# Nanobody replacements at a helical surface of LuxU

The target was LuxU, a phosphorelay protein from Vibrio. The site lay on its helices, where hydrophobic Leu12, Ile16, Leu24, Ile27, Phe28 and Phe65 were accompanied by acidic Glu15, Asp26 and Glu31 and by Ser60, Ser61 and Ser64.

Target sequence: MELINKNKIAHLAQEIGEENVPILLDIFLSELSAYTQKLADQNLPDKIEYLKDISHALKSSAASFGADKLCAKAVDIDSKGKANCIFDEAEEVAAMRALIEETHRCYCHLMD

Starting nanobody: EVQLVESGGGLVQAGGSLRLSCVASGIEYEYIFLAWYRQPPGNERDWVATISEFDTKYADSVKGRFTVSRDNAKNTLYLQMNSLEPEDTATYYCWDISDRIWGQGTLVTVSS

The predicted pose of the binder on its target:
């Protein structure tokens, strides 16, 4: 499973035009940055609920941009939330933050 | 079955205003990218505006004149277009990143 699936990026480019991919990807990267900032916020009252919320959103957006590892993690968290599984907050938040940051960095490198 | 239906297009004089709507069916709307594109006669589709959970962005050619918004309760994306110019003449499409689908389009004609 790839961190970034370039075939999915190529398919997106065919749908929306090559010149428009960097525009939409920049918006996606802004969303990823906001997610990591919120997950790092010591004053966020329910990090698990927020993690579930963003995982639900990321299932679709990460899939479309070819962020396959991030998509798979988002699907896993969303499924566990729907099954009312108990989360290790520190572990799950750290894992998602690390994956989002790695994904963000990889896209920034590709856009160079 | 997922569908996007644009409406609100028509003939308007330069300097006029229109509001376009894009109604989604068969989609559970939460935390998704929605975008407006336009296709001028004889040209490719160009990005116009995007709204996401945390960000709203506009193409330089429409900044200050167009406003995008959404009503999640109605599954509707709006594009308010003010100070229309003949160069805004195009078929306007909405696009949804979750399902990677386009609407049928609505024609906007701005007469000089």

All structures and binding effects were computed with a model, and none was measured. Numbering is sequential along each chain, without an antibody scheme. Each round made replacements in the parent sequence, the best nanobody up to that point.

## 1. S52G, E53T and F54I

In the binder's CDR2, Ser52 hydrogen-bonded to target Glu31, Glu53 lay near that same acid, and Phe54 packed against target Glu31, Ala34 and Tyr35. Computed binding went up, and this became the parent sequence. Thr53 hydrogen-bonded to target Glu31, Ile54 retained contact with Glu31 and Tyr35, and Gly52 made only light contact. Exchanging charge repulsion for hydrogen bonds probably contributed, although no replacement was tested alone.

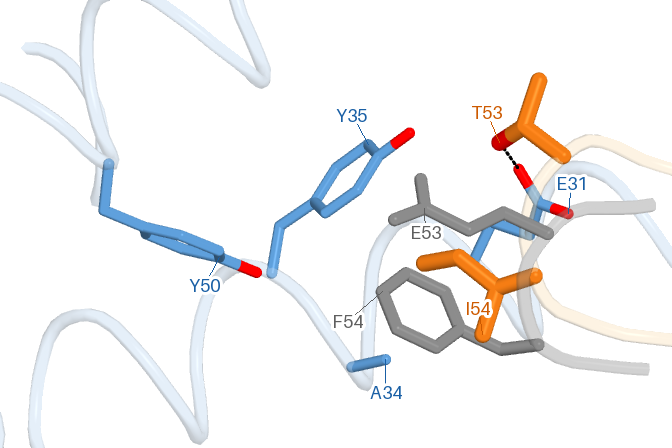
F54I and E53T near target Glu31, Ala34 and Tyr35, with old side chains gray, new ones orange and target residues blue. These views use one predicted model apiece and draw its polar contacts as dashes; the text goes by what most predictions agree on, which may be fewer bonds.

## 2. I32N, D55T and S98A

Binder Ile32 (CDR1) had no stable contact, Asp55 (CDR2) touched target Ile27, Ser30 and Glu31, and Ser98 (CDR3) hydrogen-bonded to target Ser60 and Ser64. Predicted binding was essentially unchanged, so the parent sequence stayed. Asn32 bonded to target Ser60 and Thr55 packed against Glu31, but the bonds from positions 55 and 98 to the target serines disappeared. Gains and losses may have cancelled.

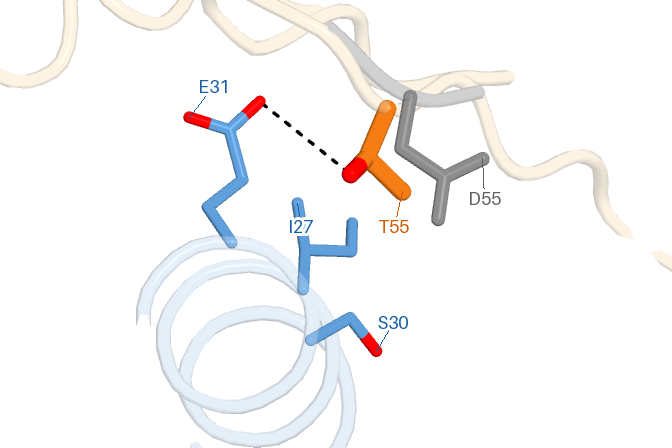
D55T beside target Ile27, Ser30 and Glu31.

## 3. I54R and I97H

Binder Ile54 rested against target Glu31 and Tyr35, and Ile97 in CDR3 against target Leu24 and Phe65. The variant was expected to be a much weaker binder and was dropped. Arg54 kept only a backbone hydrogen bond, while His97 met target Leu12, Ser64 and Phe65. Lost packing and a polar ring in hydrophobic surroundings were both plausible costs.

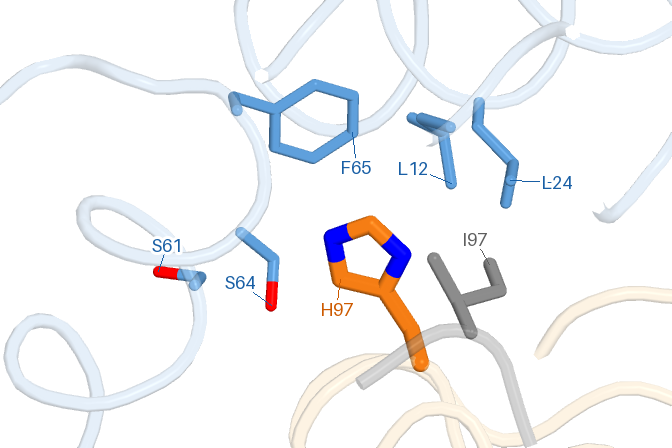
I97H among target Leu12, Leu24, Ser64 and Phe65.

## 4. E28M, Y31F and G52H

In CDR1, binder Glu28 grazed target His56, and Tyr31 packed against His56 and Ala57. Gly52 lightly touched target Ile27 and Glu31. Computed binding went down sharply, and the parent sequence was retained. Met28 and Phe31 made no lasting contact. His52 bonded to target Glu31 while Thr53 lost its bonds there, suggesting that the added bulk displaced the loop.

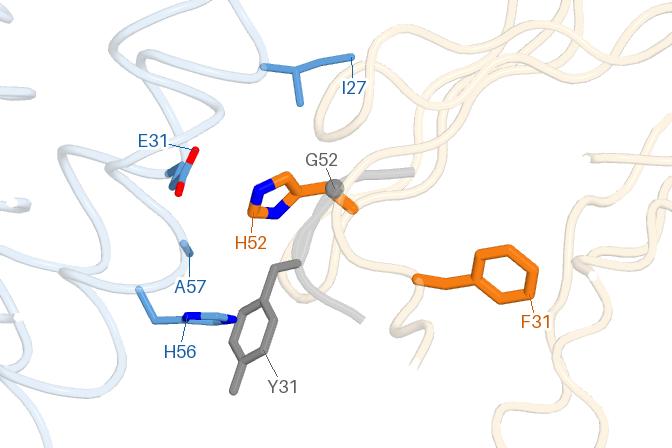
G52H and Y31F with target Ile27, Glu31, His56 and Ala57.

## 5. E28L, I32H and K57N

Binder Glu28 and Ile32 made little or no contact, whereas Lys57 in CDR2 formed a salt bridge with target Asp26 and packed against Ile27. The set was predicted to weaken binding and was discarded. Leu28 and His32 added almost nothing. Neutral Asn57 still touched target Ile27 but lost the salt bridge, the likeliest cause.

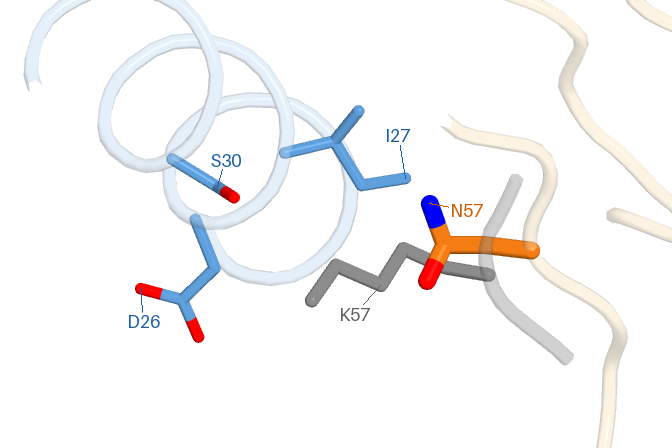
K57N near target Asp26, Ile27 and Ser30.

## 6. G52N and D55S

Binder Gly52 brushed target Ile27 and Glu31, while Asp55 packed against Ile27 and hydrogen-bonded to Ser30 and Glu31. Predicted binding was weaker, and neither replacement was kept. Asn52 bonded to target Glu31, but Ser55 disengaged and Thr53 lost its backbone bond. One new bond apparently did not offset the loosening around it.

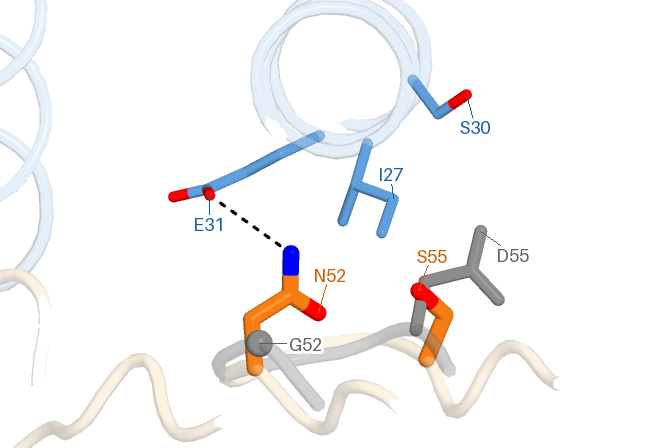
D55S and G52N facing target Ile27, Ser30 and Glu31.

## 7. Y31H, G52N and R100T

Binder Tyr31 lay against target His56 and Ala57, Gly52 near Glu31, and Arg100 of CDR3 against Leu12 and Glu15. The combination was expected to hurt binding and was set aside. His31 lost contact, and Thr100 reached only target Glu15. As in round 6, Asn52 bonded to target Glu31 while binder Phe33 lost contact with Glu31 and Ser61, consistent with crowding.

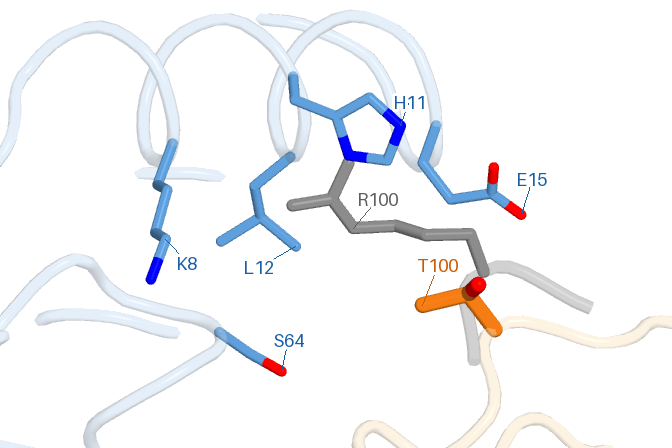
R100T near target His11, Leu12 and Glu15.

## 8. F33Y, I54M and S98Q

Binder Phe33 in CDR1 packed against target Ile27, Phe28, Glu31, Ser61 and Phe65. Ile54 touched target Glu31 and Tyr35, and Ser98 bonded to Ser60 and Ser64. Computed binding went down, leaving the parent sequence in place. Tyr33 added a bond to target Glu31 and Met54 reached Ala34, but Gln98 lost both serine bonds. Because Ala98 had lost them without a net penalty in round 2, the contacts did not clearly explain the decline.

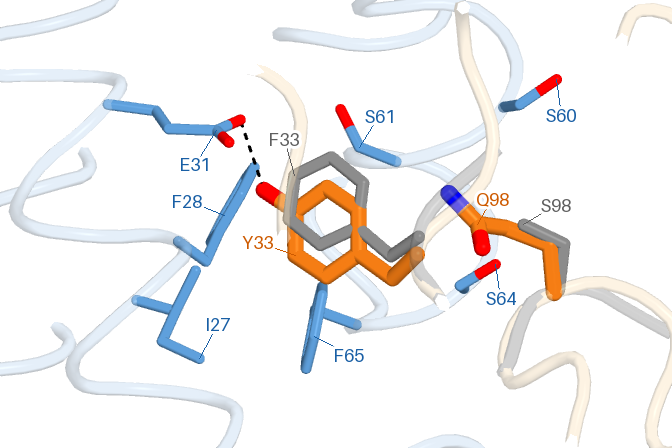
F33Y and S98Q with target Phe28, Glu31, Ser60, Ser64 and Phe65.

## 9. K57R, I97A and R100Q

Binder Lys57 paired with target Asp26, Ile97 packed against Leu24 and Phe65, and Arg100 against Leu12 and Glu15. Predicted binding was stronger, and all three replacements entered the parent sequence. Arg57 preserved the salt bridge, Gln100 added contact with target His11, and Ala97 only skimmed Ser64. Framework Tyr37 now reached target Ile16, so a less bulky CDR3 may have let the binder settle closer.

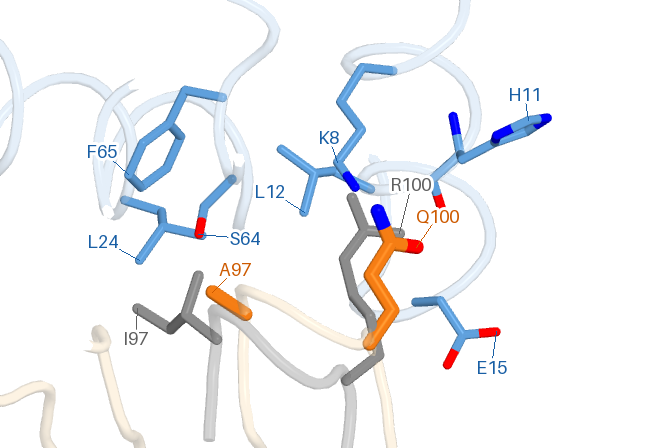
R100Q and I97A near target His11, Leu12, Glu15, Leu24 and Phe65.

## 10. D55T and S98A

Binder Asp55 now made only a backbone bond to target Glu31, and Ser98 grazed target Lys8, Ser60 and Ser64. The pair was expected to help binding and was carried forward. Thr55 packed against target Ile27 and Glu31 and added a bond to Glu31, although Thr53 lost bonds to Glu31 and Tyr35. Ala98 made little contact. Removing an acid beside target Glu31 probably helped. The contrast with round 2 may reflect the different parent sequence or the absence of I32N.

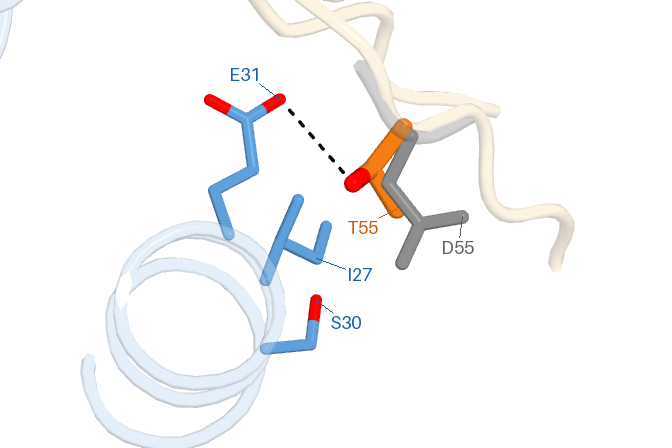
D55T with target Ile27, Ser30 and Glu31.

## 11. Y31G, G52L and A97L

Binder Tyr31 packed against target His56 and Ala57, while Gly52 lightly touched Glu31 and Ala97 brushed Ser64 and Phe65. Predicted binding was far weaker, and the variant was abandoned. Gly31 lost contact, and Leu97 pressed against target Ser64 and Phe65. Leu52 met target Phe28 and Glu31 as binder Phe33 lost both, along with Ile27, suggesting competition for the same space.

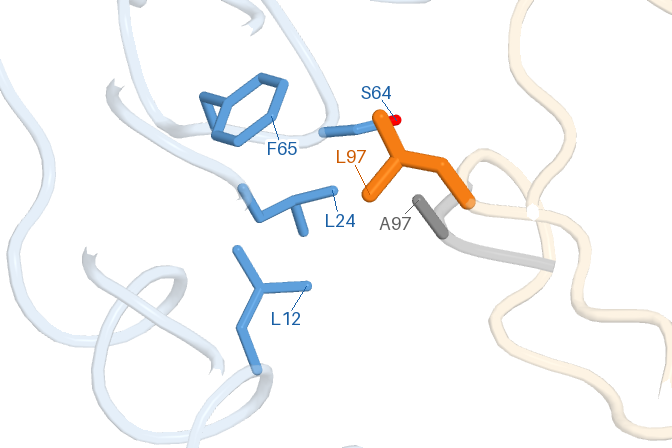
A97L among target Leu24, Ser64 and Phe65.

## 12. F33L and G52F

Binder Phe33 spanned target Ile27, Phe28, Glu31, Ser61 and Phe65, while Gly52 just reached Glu31. The pair was predicted to weaken binding greatly and was not kept. Leu33 retained only target Phe65. Phe52 took over Ile27, Glu31 and Ser61 but not Phe28, so the relocated ring seemed a poor substitute.

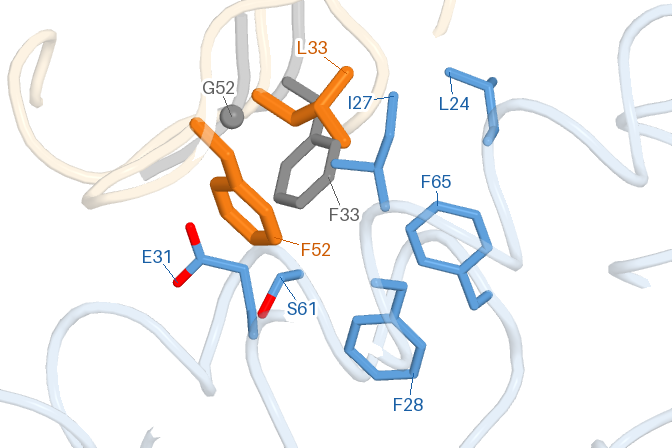
F33L and G52F against target Ile27, Phe28, Glu31, Ser61 and Phe65.

## 13. I32S and A97V

Binder Ile32 grazed target Ser60, and Ala97 grazed Ser64 and Phe65. Computed binding held about level, and the parent sequence stood. Ser32 remained marginal, while Val97 packed against target Leu24 and Phe65. Position 97 appeared to tolerate a modest enlargement without benefiting from it.

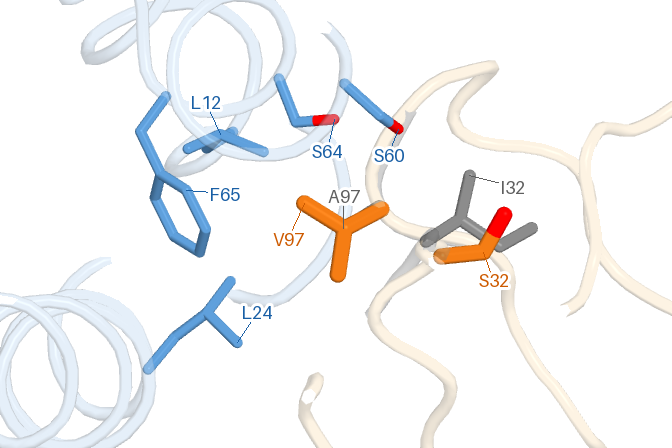
A97V and I32S near target Leu24, Ser60, Ser64 and Phe65.

## 14. E28T, Y31N and I32N

In CDR1, binder Glu28 had no stable contact, Tyr31 lay against target His56 and Ala57, and Ile32 brushed Ser60. This variant was expected to be a stronger binder and became the parent sequence. Thr28 stayed clear of the target, and Asn31 retained Ala57. Asn32 hydrogen-bonded to target Ser60, and the Ala98 backbone to Ser64. These bonds may have contributed, although I32N had brought no net gain with its round 2 partners.

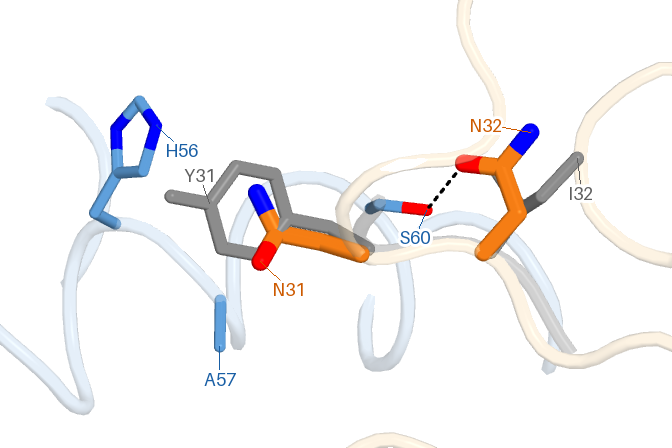
Y31N and I32N beside target His56, Ala57 and Ser60.

## 15. T53K, I54H and R57H

Binder Thr53 and Ile54 made backbone bonds to target Glu31 and packed against Ala57 and Tyr35, respectively. Arg57 engaged target Asp26, Ile27 and Ser30. Computed binding went down steeply, and the set was discarded. Lys53 formed a salt bridge with target Asp53, and His54 bonded to target Tyr50, but His57 kept only Ile27. The new contacts apparently could not compensate for losing Asp26 and Ser30.

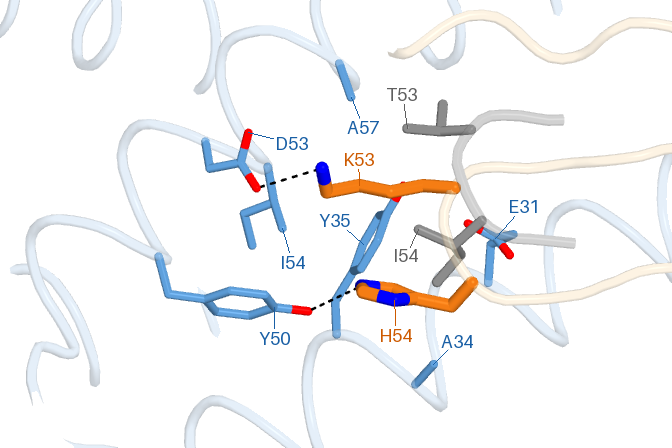
I54H and T53K near target Glu31, Tyr35, Tyr50 and Asp53.

## 16. T55D and W95I

Binder Thr55 packed against and bonded to target Glu31, while Trp95 in CDR3 covered target Leu12, Ile16 and Leu24. The pair was expected to hurt binding badly, so the parent sequence remained. Asp55 kept only its backbone bond, and Ile95 touched only target Ile16. Reduced hydrophobic coverage and an acid restored beside Glu31 probably both mattered.

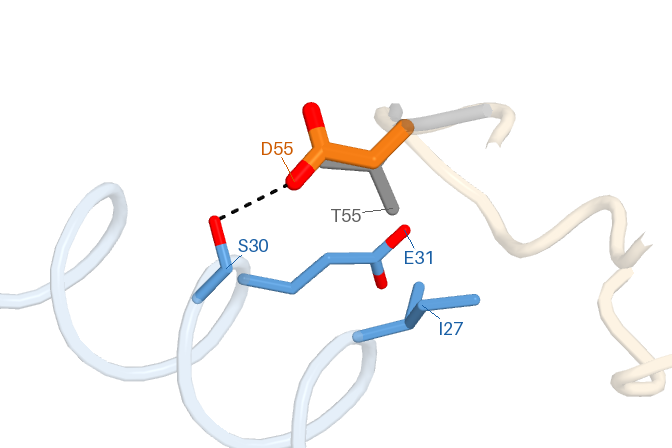
T55D next to target Ile27, Ser30 and Glu31.

## 17. T53I, R57Q and A97K

Binder Thr53 contacted target Glu31 and Ala57, Arg57 engaged Asp26, Ile27 and Ser30, and Ala97 skimmed Ser64. Predicted binding was much weaker, and none was adopted. Ile53 lost target Ala57, and Gln57 lost Asp26 and Ser30. Lys97 reached target Leu12, Leu24, Ser64 and Phe65, while Asn32 and Ala98 lost their bonds. The broken salt bridge and a charge amid hydrophobic residues were likely penalties.

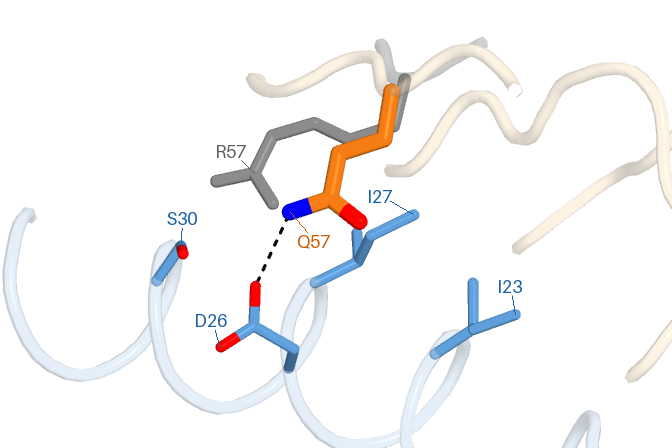
R57Q near target Asp26, Ile27 and Ser30.

## What the predictions favored

The best design combined rounds 1, 9, 10 and 14. Its predicted binding was far stronger than that of the starting nanobody, and its interface was modelled with confidence.

Final nanobody: EVQLVESGGGLVQAGGSLRLSCVASGITYENNFLAWYRQPPGNERDWVATIGTITTRYADSVKGRFTVSRDNAKNTLYLQMNSLEPEDTATYYCWDAADQIWGQGTLVTVSS

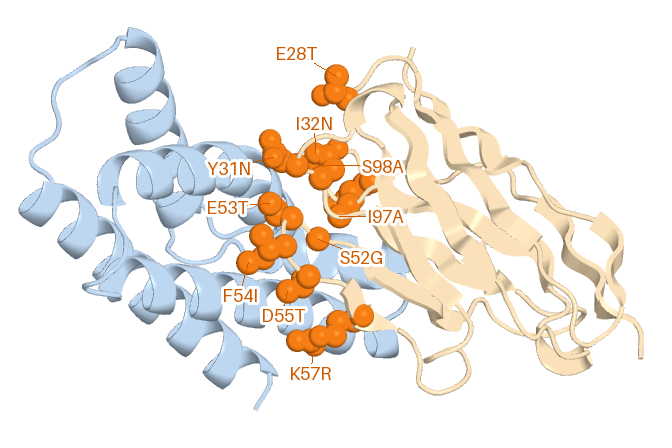
The final complex, with the target pale blue, the binder pale orange and side chains that differ from the start as orange spheres.

Because replacements came in groups, preferences at single positions remained inferences. The predictions favored two aromatic anchors in the binder: Phe33 against target Ile27, Phe28 and Phe65, and Trp95 across target Leu12, Ile16 and Leu24. Framework Tyr37, Trp47 and Trp102 extended this packing. Around target Glu31, they favored Gly52 followed by neutral Thr53, Ile54 and Thr55, with backbone hydrogen bonds to the acid. Binder position 57 was best served by a long cation paired with target Asp26. Near target Ser60 and Ser64, the favored arrangement had Asn32, Ala98 and a small nonpolar residue at 97, with Gln100 against target Glu15.

The predictions argued against enlarging binder position 52, placing leucine, histidine or lysine at 97, shrinking either aromatic anchor, putting acids beside target Glu31, or giving up the salt bridge to target Asp26.